The target was a bacterial dihydrofolate reductase, with the sequence: MKIKAIAAMDEGRVIGIKNSLPWDIPEDMRYFMRLTKGHSVLMGRKTFESTPLNSKPLPKRLNIVVTRSPEKYQERESLHFISDPIEFLEKCKSGEISLPSDELWVIGGSHLYEQTMPLWDEAHITLIKGRHEGDAYFPPFEDTFELVSKEEIEPCIFRHFKKK

The starting design was a helical minibinder of 74 residues: MTLAEILRAGITDEEILLKAIYGKYSELKRRPKEGEREEVKAELRELIALASKSPDQDAQDGVQMFEYLLSNLE

Predicted starting complex, target first:
Amino acid sequence: MKIKAIAAMDEGRVIGIKNSLPWDIPEDMRYFMRLTKGHSVLMGRKTFESTPLNSKPLPKRLNIVVTRSPEKYQERESLHFISDPIEFLEKCKSGEISLPSDELWVIGGSHLYEQTMPLWDEAHITLIKGRHEGDAYFPPFEDTFELVSKEEIEPCIFRHFKKK
Amino acid sequence: MTLAEILRAGITDEEILLKAIYGKYSELKRRPKEGEREEVKAELRELIALASKSPDQDAQDGVQMFEYLLSNLE
């Protein structure tokens, strides 16, 4: 079981503004979809409700949403709600929880990234060239993760990091 | 050429195919006004059907991107 994070941030570490992405970059959407297809995705409630998801589960993925009140939501085969992301991730690593694949992707937002970062094995952090107005930021990670590869496709630098 | 024409022709050149996918994705993401919802859904279904027939990985990436847009409209 591998726990991986995926995010896109600009040069000022912005990941969002007013519950939306500050950019519309189809190259980054393609990258995200390719990497996460067929796996589990873990997200905070605000991310689930934000643009571009708009409270719709990502197709062909197991969607897991963190909320303080999971009992208020209607679950489906591909959409589940939990209240404790750390306990959930620990149970996935131990094998107590079985997922459809051996990969689980943390997809935001800021608080969930920060809270779960000690449990990540890998991170895919795309750098979007430029600076954008934002109110949500990606937490510092560079001290605990080492760049292992990158690919530049304008306006993106797709970067892959491993813990260490 | 339109993305539908590119897919029907079996063109798999990365620059031609991906550029068409990105352009159509951005167009359909921006376009749904109230009166266009069913028209956009129909176009998405057509593109998904065409792209699903291709073994090309870039075409399959397009399927996922268009399925995402369609699910947001349903």
């Amino acid at each position: 079981m591998k726990i991986k994070a995926i995010a896109a941030m600009d040069e000022g570490r912005v990941i969002g503004i007013k519950n939306s992405l500050p950019w519309d970059i189809p190259e980054d959407m393609r990258y995200f979809m390719r990497l996460t297809k067929g796996h589990s995705v873990l997200m905070g409630r605000k991310t689930f409700e934000s643009t571009p998801l708009n409270s719709k589960p990502l197709p062909k993925r197991l969607n897991i949403v963190v909320t303080r009140s999971p009992e208020k939501y209607q679950e489906r085969e591909s959409l589940h709600f939990i209240s404790d992301p750390i306990e959930f991730l620990e149970k996935c690593k131990s094998g107590e929880i079985s997922l459809p694949s051996d990969e689980l992707w943390v997809i935001g937002g800021s608080h969930l990234y920060e809270q779960t970062m000690p449990l990540w094995d890998e991170a895919h952090i795309t750098l979007i060239k430029g600076r954008h107005e934002g109110d949500a930021y990606f937490p510092p990670f560079e001290d605990t993760f080492e760049l292992v590869s990158k690919e530049e496709i304008e306006p993106c630098i797709f970067r892959h990091f491993k813990k260490k | 050429m339109t993305l539908a024409e590119i897919l029907r022709a079996g063109i798999t050149d990365e620059e031609i195919l991906l550029k068409a996918i990105y352009g159509k994705y951005s167009e359909l993401k921006r376009r749904p006004k109230e009166g266009e919802r069913e028209e956009v859904k129909a176009e998405l279904r057509e593109l998904i059907a065409l792209a699903s027939k291709s073994p090309d990985q870039d075409a399959q990436d397009g399927v996922q991107m268009f399925e995402y847009l369609l699910s947001n409209l349903e």

The site comprised a target helix bearing P26, E27, M29, R30, M33 and R34, the flanking loop residues D24 and K37, and a loop stretch from T51 to R61. No binding was measured, and all structures and effects described here were computed by a model that predicts structure.

In the starting complex, binder helix 2 laid L18, Y22 and Y25 against the target helix, while its K29 paired with target D24. On binder helix 4, D58 and D61 formed salt bridges with target R30 and R34, as E67 did with target K60. From the same helix, M65 rested on target P26 and R30, and Y68 sat among target M29, M33, P52 and L58. Each variant was made from, and compared with, the best design at that point, termed the template.

## K29N in helix 2

The binder mutation K29N was predicted to weaken binding. The lysine had formed a salt bridge with target D24, whereas the shorter, neutral asparagine only grazed that residue. Binder D58 also lost its bridge to target R34. The missing charge opposite D24 was a likely cause, and K29 was retained.

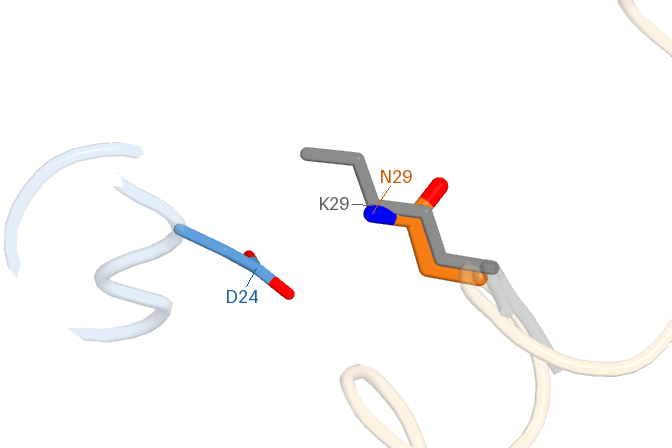
Binder mutation K29N beside target D24, with the old side chain in gray, the new one in orange and the target in blue. Throughout, dashed lines are the polar contacts of just the one model drawn; the text counts only contacts that most of the models share.

## D56S in a loop

With serine in place of D56, the binder was predicted to bind much more tightly. Neither residue made steady contact with the target. Elsewhere, binder S71 came to rest against target P59, and binder D58 lost its salt bridge to target R34. The benefit was presumably indirect, perhaps arising from a change in how the loop positioned helix 4. This variant became the template.

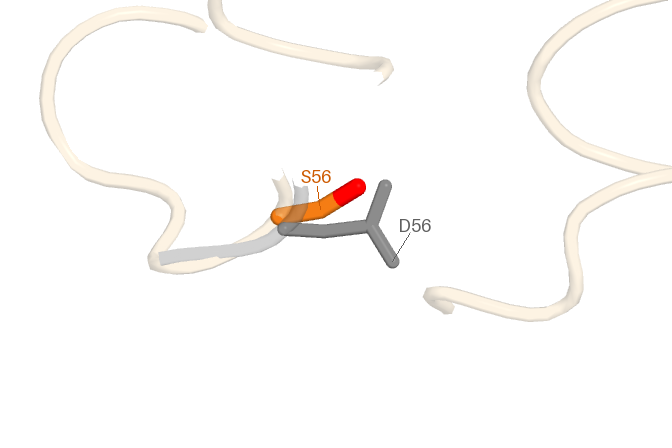
Binder mutation D56S, with no target residue near enough to be drawn.

## Q64N in helix 4

Shortening binder Q64 to asparagine left predicted binding essentially unchanged. The glutamine had packed against target M33 and K37 and hydrogen-bonded to target R61. The asparagine engaged only K37, but added a hydrogen bond to it that may have offset the losses. The mutation was not adopted.

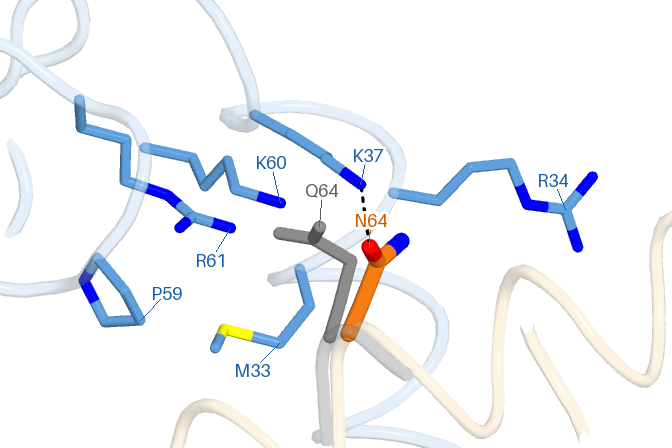
Binder mutation Q64N among target M33, R34, K37, P59, K60 and R61.

## L18T in helix 2

L18T was computed to be strongly unfavorable and was discarded. The binder's leucine had lain against target R30, while threonine made no lasting contact. Arginine has a nonpolar stem suited to such packing, and the shorter side chain probably could not reach it. Threonine's lower helix propensity may have added to the cost.

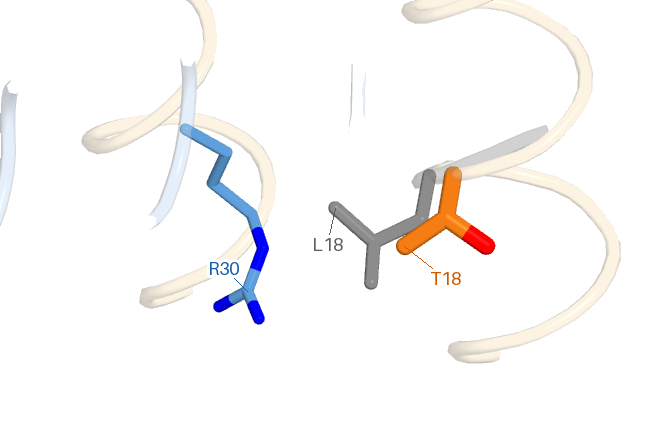
Binder mutation L18T next to target R30.

## D61L in helix 4

Leucine at binder position 61 was predicted to destabilize the complex severely. D61 had packed against target R30 and formed salt bridges with both R30 and R34. The variant could not be placed reliably on the target, so its contacts were unknown, but removing an acid from between these arginines was a plausible cause. The template kept D61.

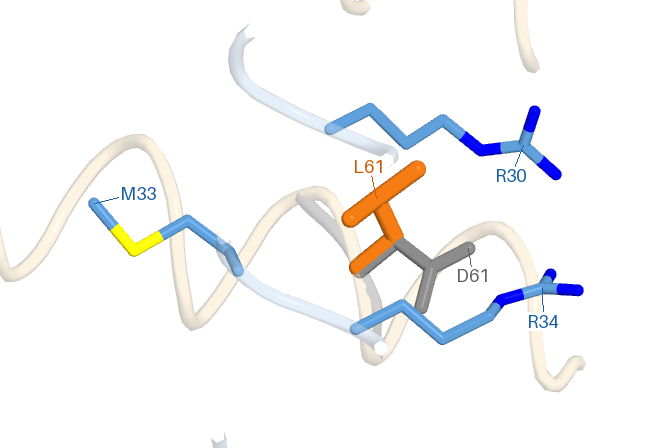
Binder mutation D61L, laid onto the template's pose, with target R30, M33 and R34.

## E67R in helix 4

The charge reversal E67R was expected to hurt binding greatly and was not kept. In the template, binder E67 rested on target P59 and paired with target K60. No dependable binding pose emerged for the variant, possibly because arginine turned the attraction to K60 into repulsion.

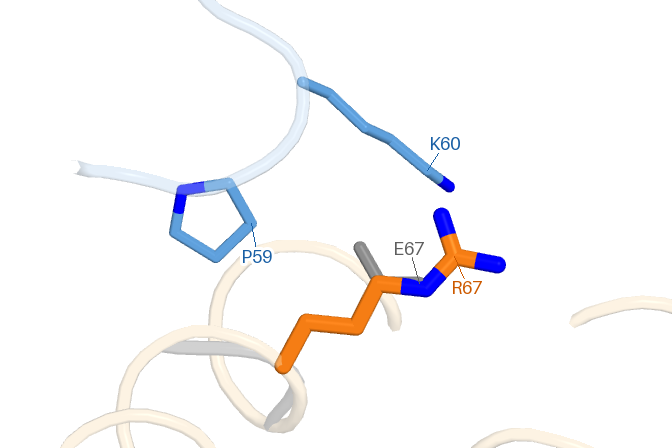
Binder mutation E67R, superimposed on the template's pose, with target P59 and K60.

## E67K in helix 4

The E67K variant was predicted to bind far more weakly than the template. Its position on the target was likewise uncertain, leaving no contacts to compare with the glutamate's bridge to target K60. The similar results for lysine and arginine pointed to charge, more than side-chain shape, as the problem. Binder E67 stayed.

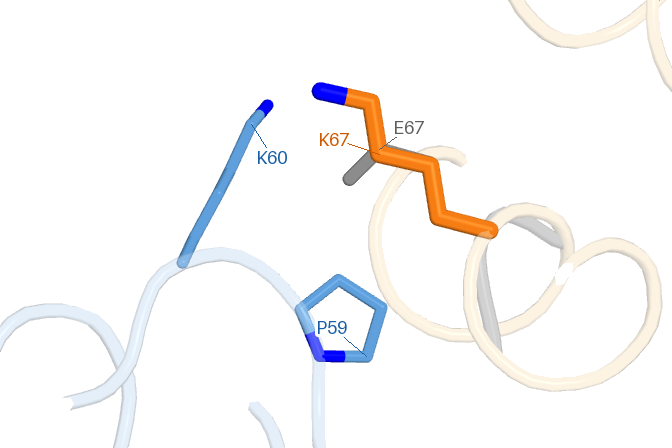
Binder mutation E67K, overlaid on the template's pose, with target P59 and K60.

## N72D in helix 4

N72D was predicted to weaken binding substantially and was set aside. Binder N72 had hydrogen-bonded to the backbone of target P52. Aspartate bonded instead to target N54 and, through its own backbone, to target K56, while binder Y68 lost its packing on target M29. A carboxylate cannot donate a hydrogen bond to a backbone carbonyl as an amide can, and the new bonds apparently did not compensate.

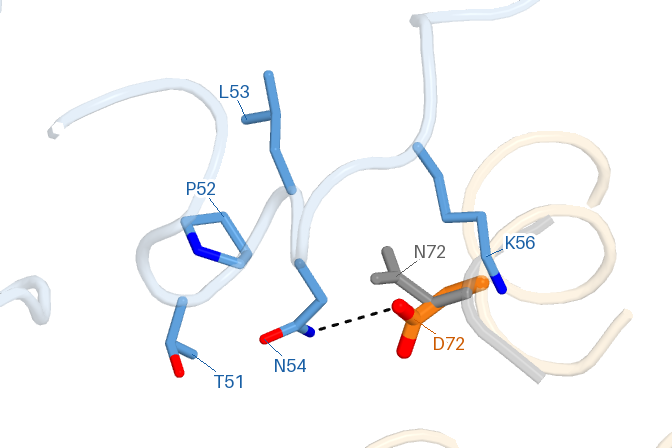
Binder mutation N72D beside target T51, P52, L53, N54 and K56.

## K29A in helix 2

Truncating binder K29 to alanine was computed to be unfavorable. The salt bridge to target D24 disappeared and alanine made no steady contact, although binder Y68 gained packing on target L53 and a hydrogen bond to its backbone. Together with K29N, this suggested that the position benefited from a long, positive side chain. The template was unchanged.

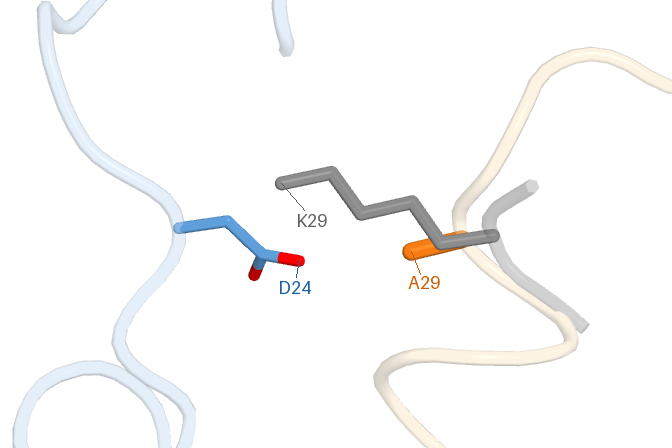
Binder mutation K29A opposite target D24.

## Y25R in helix 2

Exchanging binder Y25 for arginine was predicted to destabilize the complex markedly. The tyrosine had covered target P26 and M29, and without it the model found no trustworthy arrangement of the two proteins. A flexible, charged side chain was probably a poor substitute for an aromatic ring on this nonpolar patch. Y25 was retained.

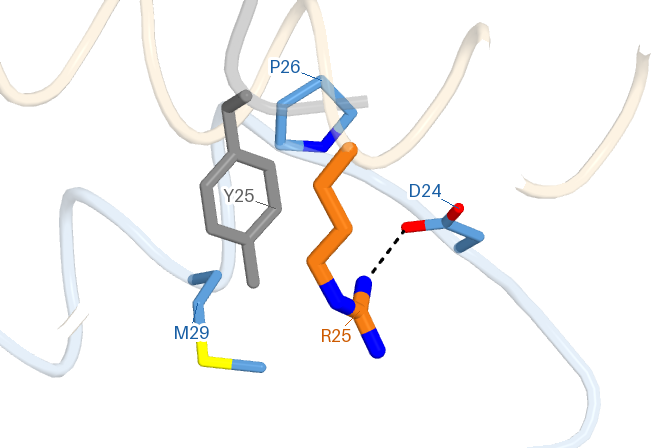
Binder mutation Y25R, laid onto the template's pose, with target D24, P26 and M29.

## V63W in helix 4

V63W was expected to hurt binding considerably and was dropped. Binder V63 had only brushed target K60, and tryptophan found no steady contact despite its size. Binder M65 gained packing on target M29, but binder E67 lost its bridge to target K60 and binder S71 left target P59. The bulky ring may have disturbed the seating of helix 4 against the target loop.

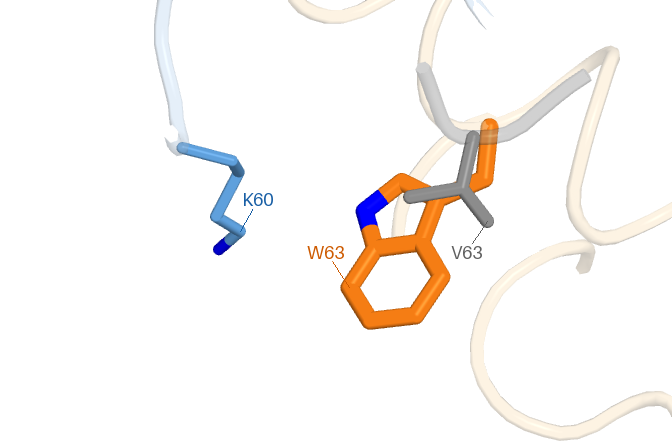
Binder mutation V63W near target K60.

## N72Q in helix 4

Glutamine in place of binder N72 was predicted to strengthen binding. Where asparagine had bonded to the backbone of target P52, glutamine packed against target L53 and hydrogen-bonded to its backbone and to target N54. Its own backbone bonded to target K56, and binder M65 gained contact with target M29.

Because N72D had also reached N54 and K56, those bonds alone were unlikely to explain the gain. The extra methylene and the retained amide donor, which together suited L53, were a more probable source. This variant, carrying D56S and N72Q, became the template.

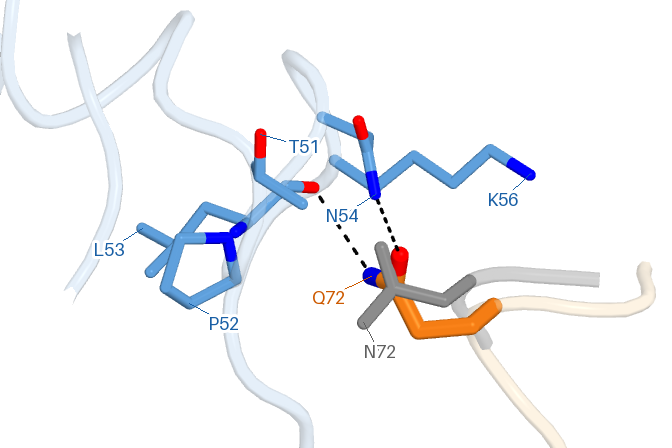
Binder mutation N72Q beside target T51, P52, L53, N54 and K56.

## G23A in helix 2

The binder mutation G23A was computed to be roughly neutral and was not carried forward. Neither residue engaged the target steadily, though binder M65 lost contact with target M29. Alanine generally suits a helix better than glycine, but that preference brought no evident advantage here.

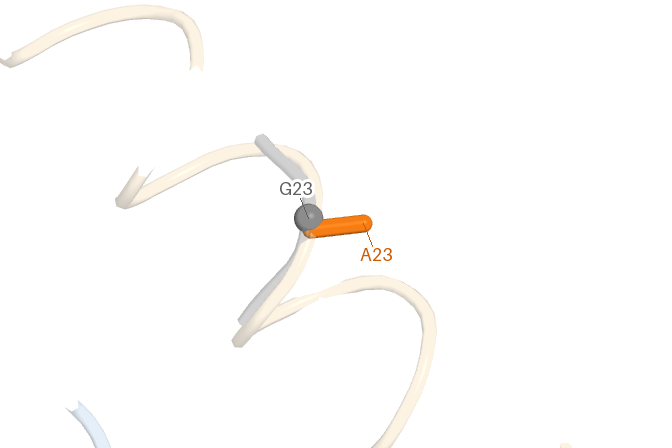
Binder mutation G23A, with no target residue within drawing range.

## P32A in a loop

With alanine replacing P32, the binder was predicted to bind more weakly, so the proline stayed. The position had no stable target contact before or after, and the contacts did not explain the result. Proline restricts the backbone, and its removal may have loosened the loop following helix 2.

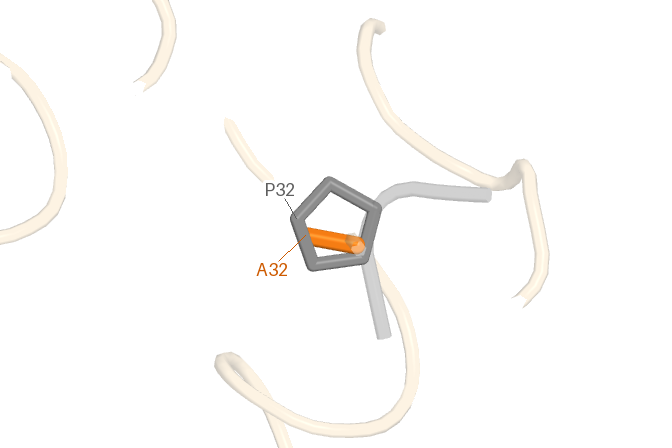
Binder mutation P32A, with no target residue close enough to appear.

## L44A in helix 3

L44A made no appreciable difference to predicted binding. Neither side chain at this binder position held a contact with the target, and the accompanying loss of packing between binder Y68 and target M33 was apparently tolerated. The template kept its leucine.

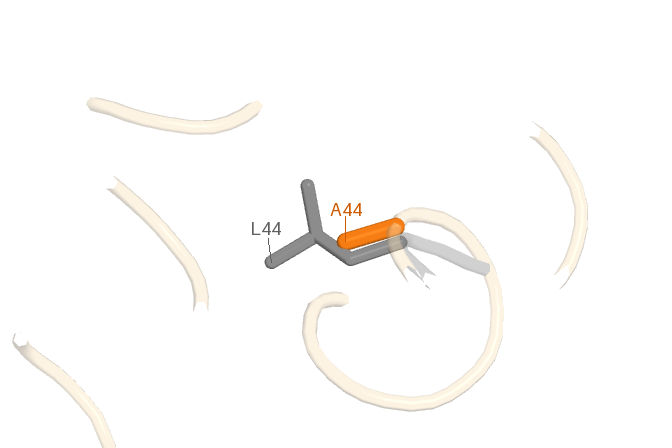
Binder mutation L44A, too far from the target for any of its residues to be shown.

## D61E in helix 4

Lengthening binder D61 to glutamate was predicted to weaken binding, and the mutation was rejected. In this template, aspartate packed against target R30 and R34 but formed a salt bridge only with R30. Glutamate kept those contacts and added a bridge to R34, while binder M65 lost its packing on target M29. The same loss had been tolerated in G23A, so the contacts gave no clear explanation. Taken with D61L, the result suggested that both length and charge mattered.

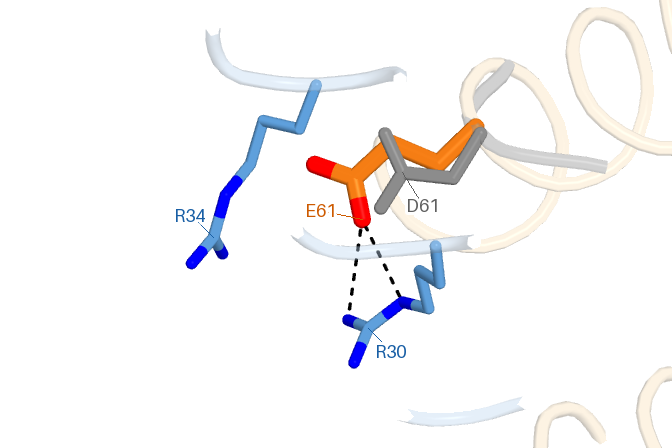
Binder mutation D61E with target R30 and R34.

## The final design and the preferences of the site

The best design combined D56S and N72Q and was predicted to bind much more tightly than the starting design, with a confidently modelled interface. Its sequence was: MTLAEILRAGITDEEILLKAIYGKYSELKRRPKEGEREEVKAELRELIALASKSPSQDAQDGVQMFEYLLSQLE

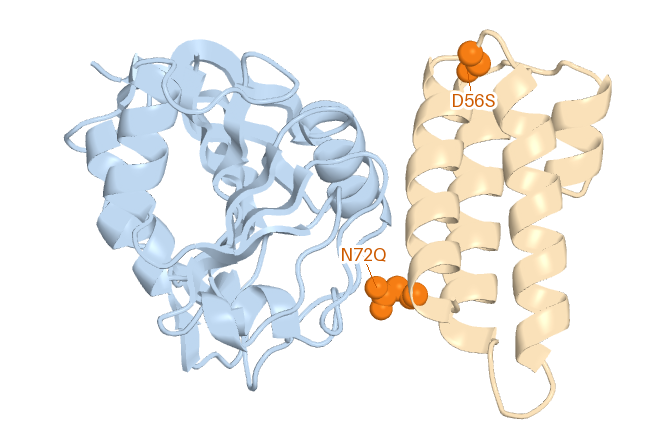
The final complex, with the target in pale blue, the binder in pale orange and the mutated side chains S56 and Q72 as orange spheres.

The predictions favored a nonpolar center, with binder Y22, Y25, M65 and Y68 covering the surface around target P26, M29 and M33, and binder L18 lying against target R30. Of these, only L18 and Y25 were mutated, and the results supported a sizeable hydrophobic side chain and an aromatic one, respectively. The roles of the others were inferred from contacts alone.

Around this center, the predictions favored complementary charges on the binder: a short acid at 61 facing target R30 and R34, glutamate at 67 facing target K60, and lysine at 29 facing target D24. They also preferred a long, neutral amide at binder position 72, able to reach target L53, and serine over aspartate at binder position 56, even without direct contact.

The changes to avoid, according to the model, were positive charge at binder positions 25 and 67, loss of charge at 29 and 61, aspartate at 72, tryptophan at 63 and removal of the loop proline at 32. An added salt bridge or hydrogen bond did not by itself make a variant more favorable.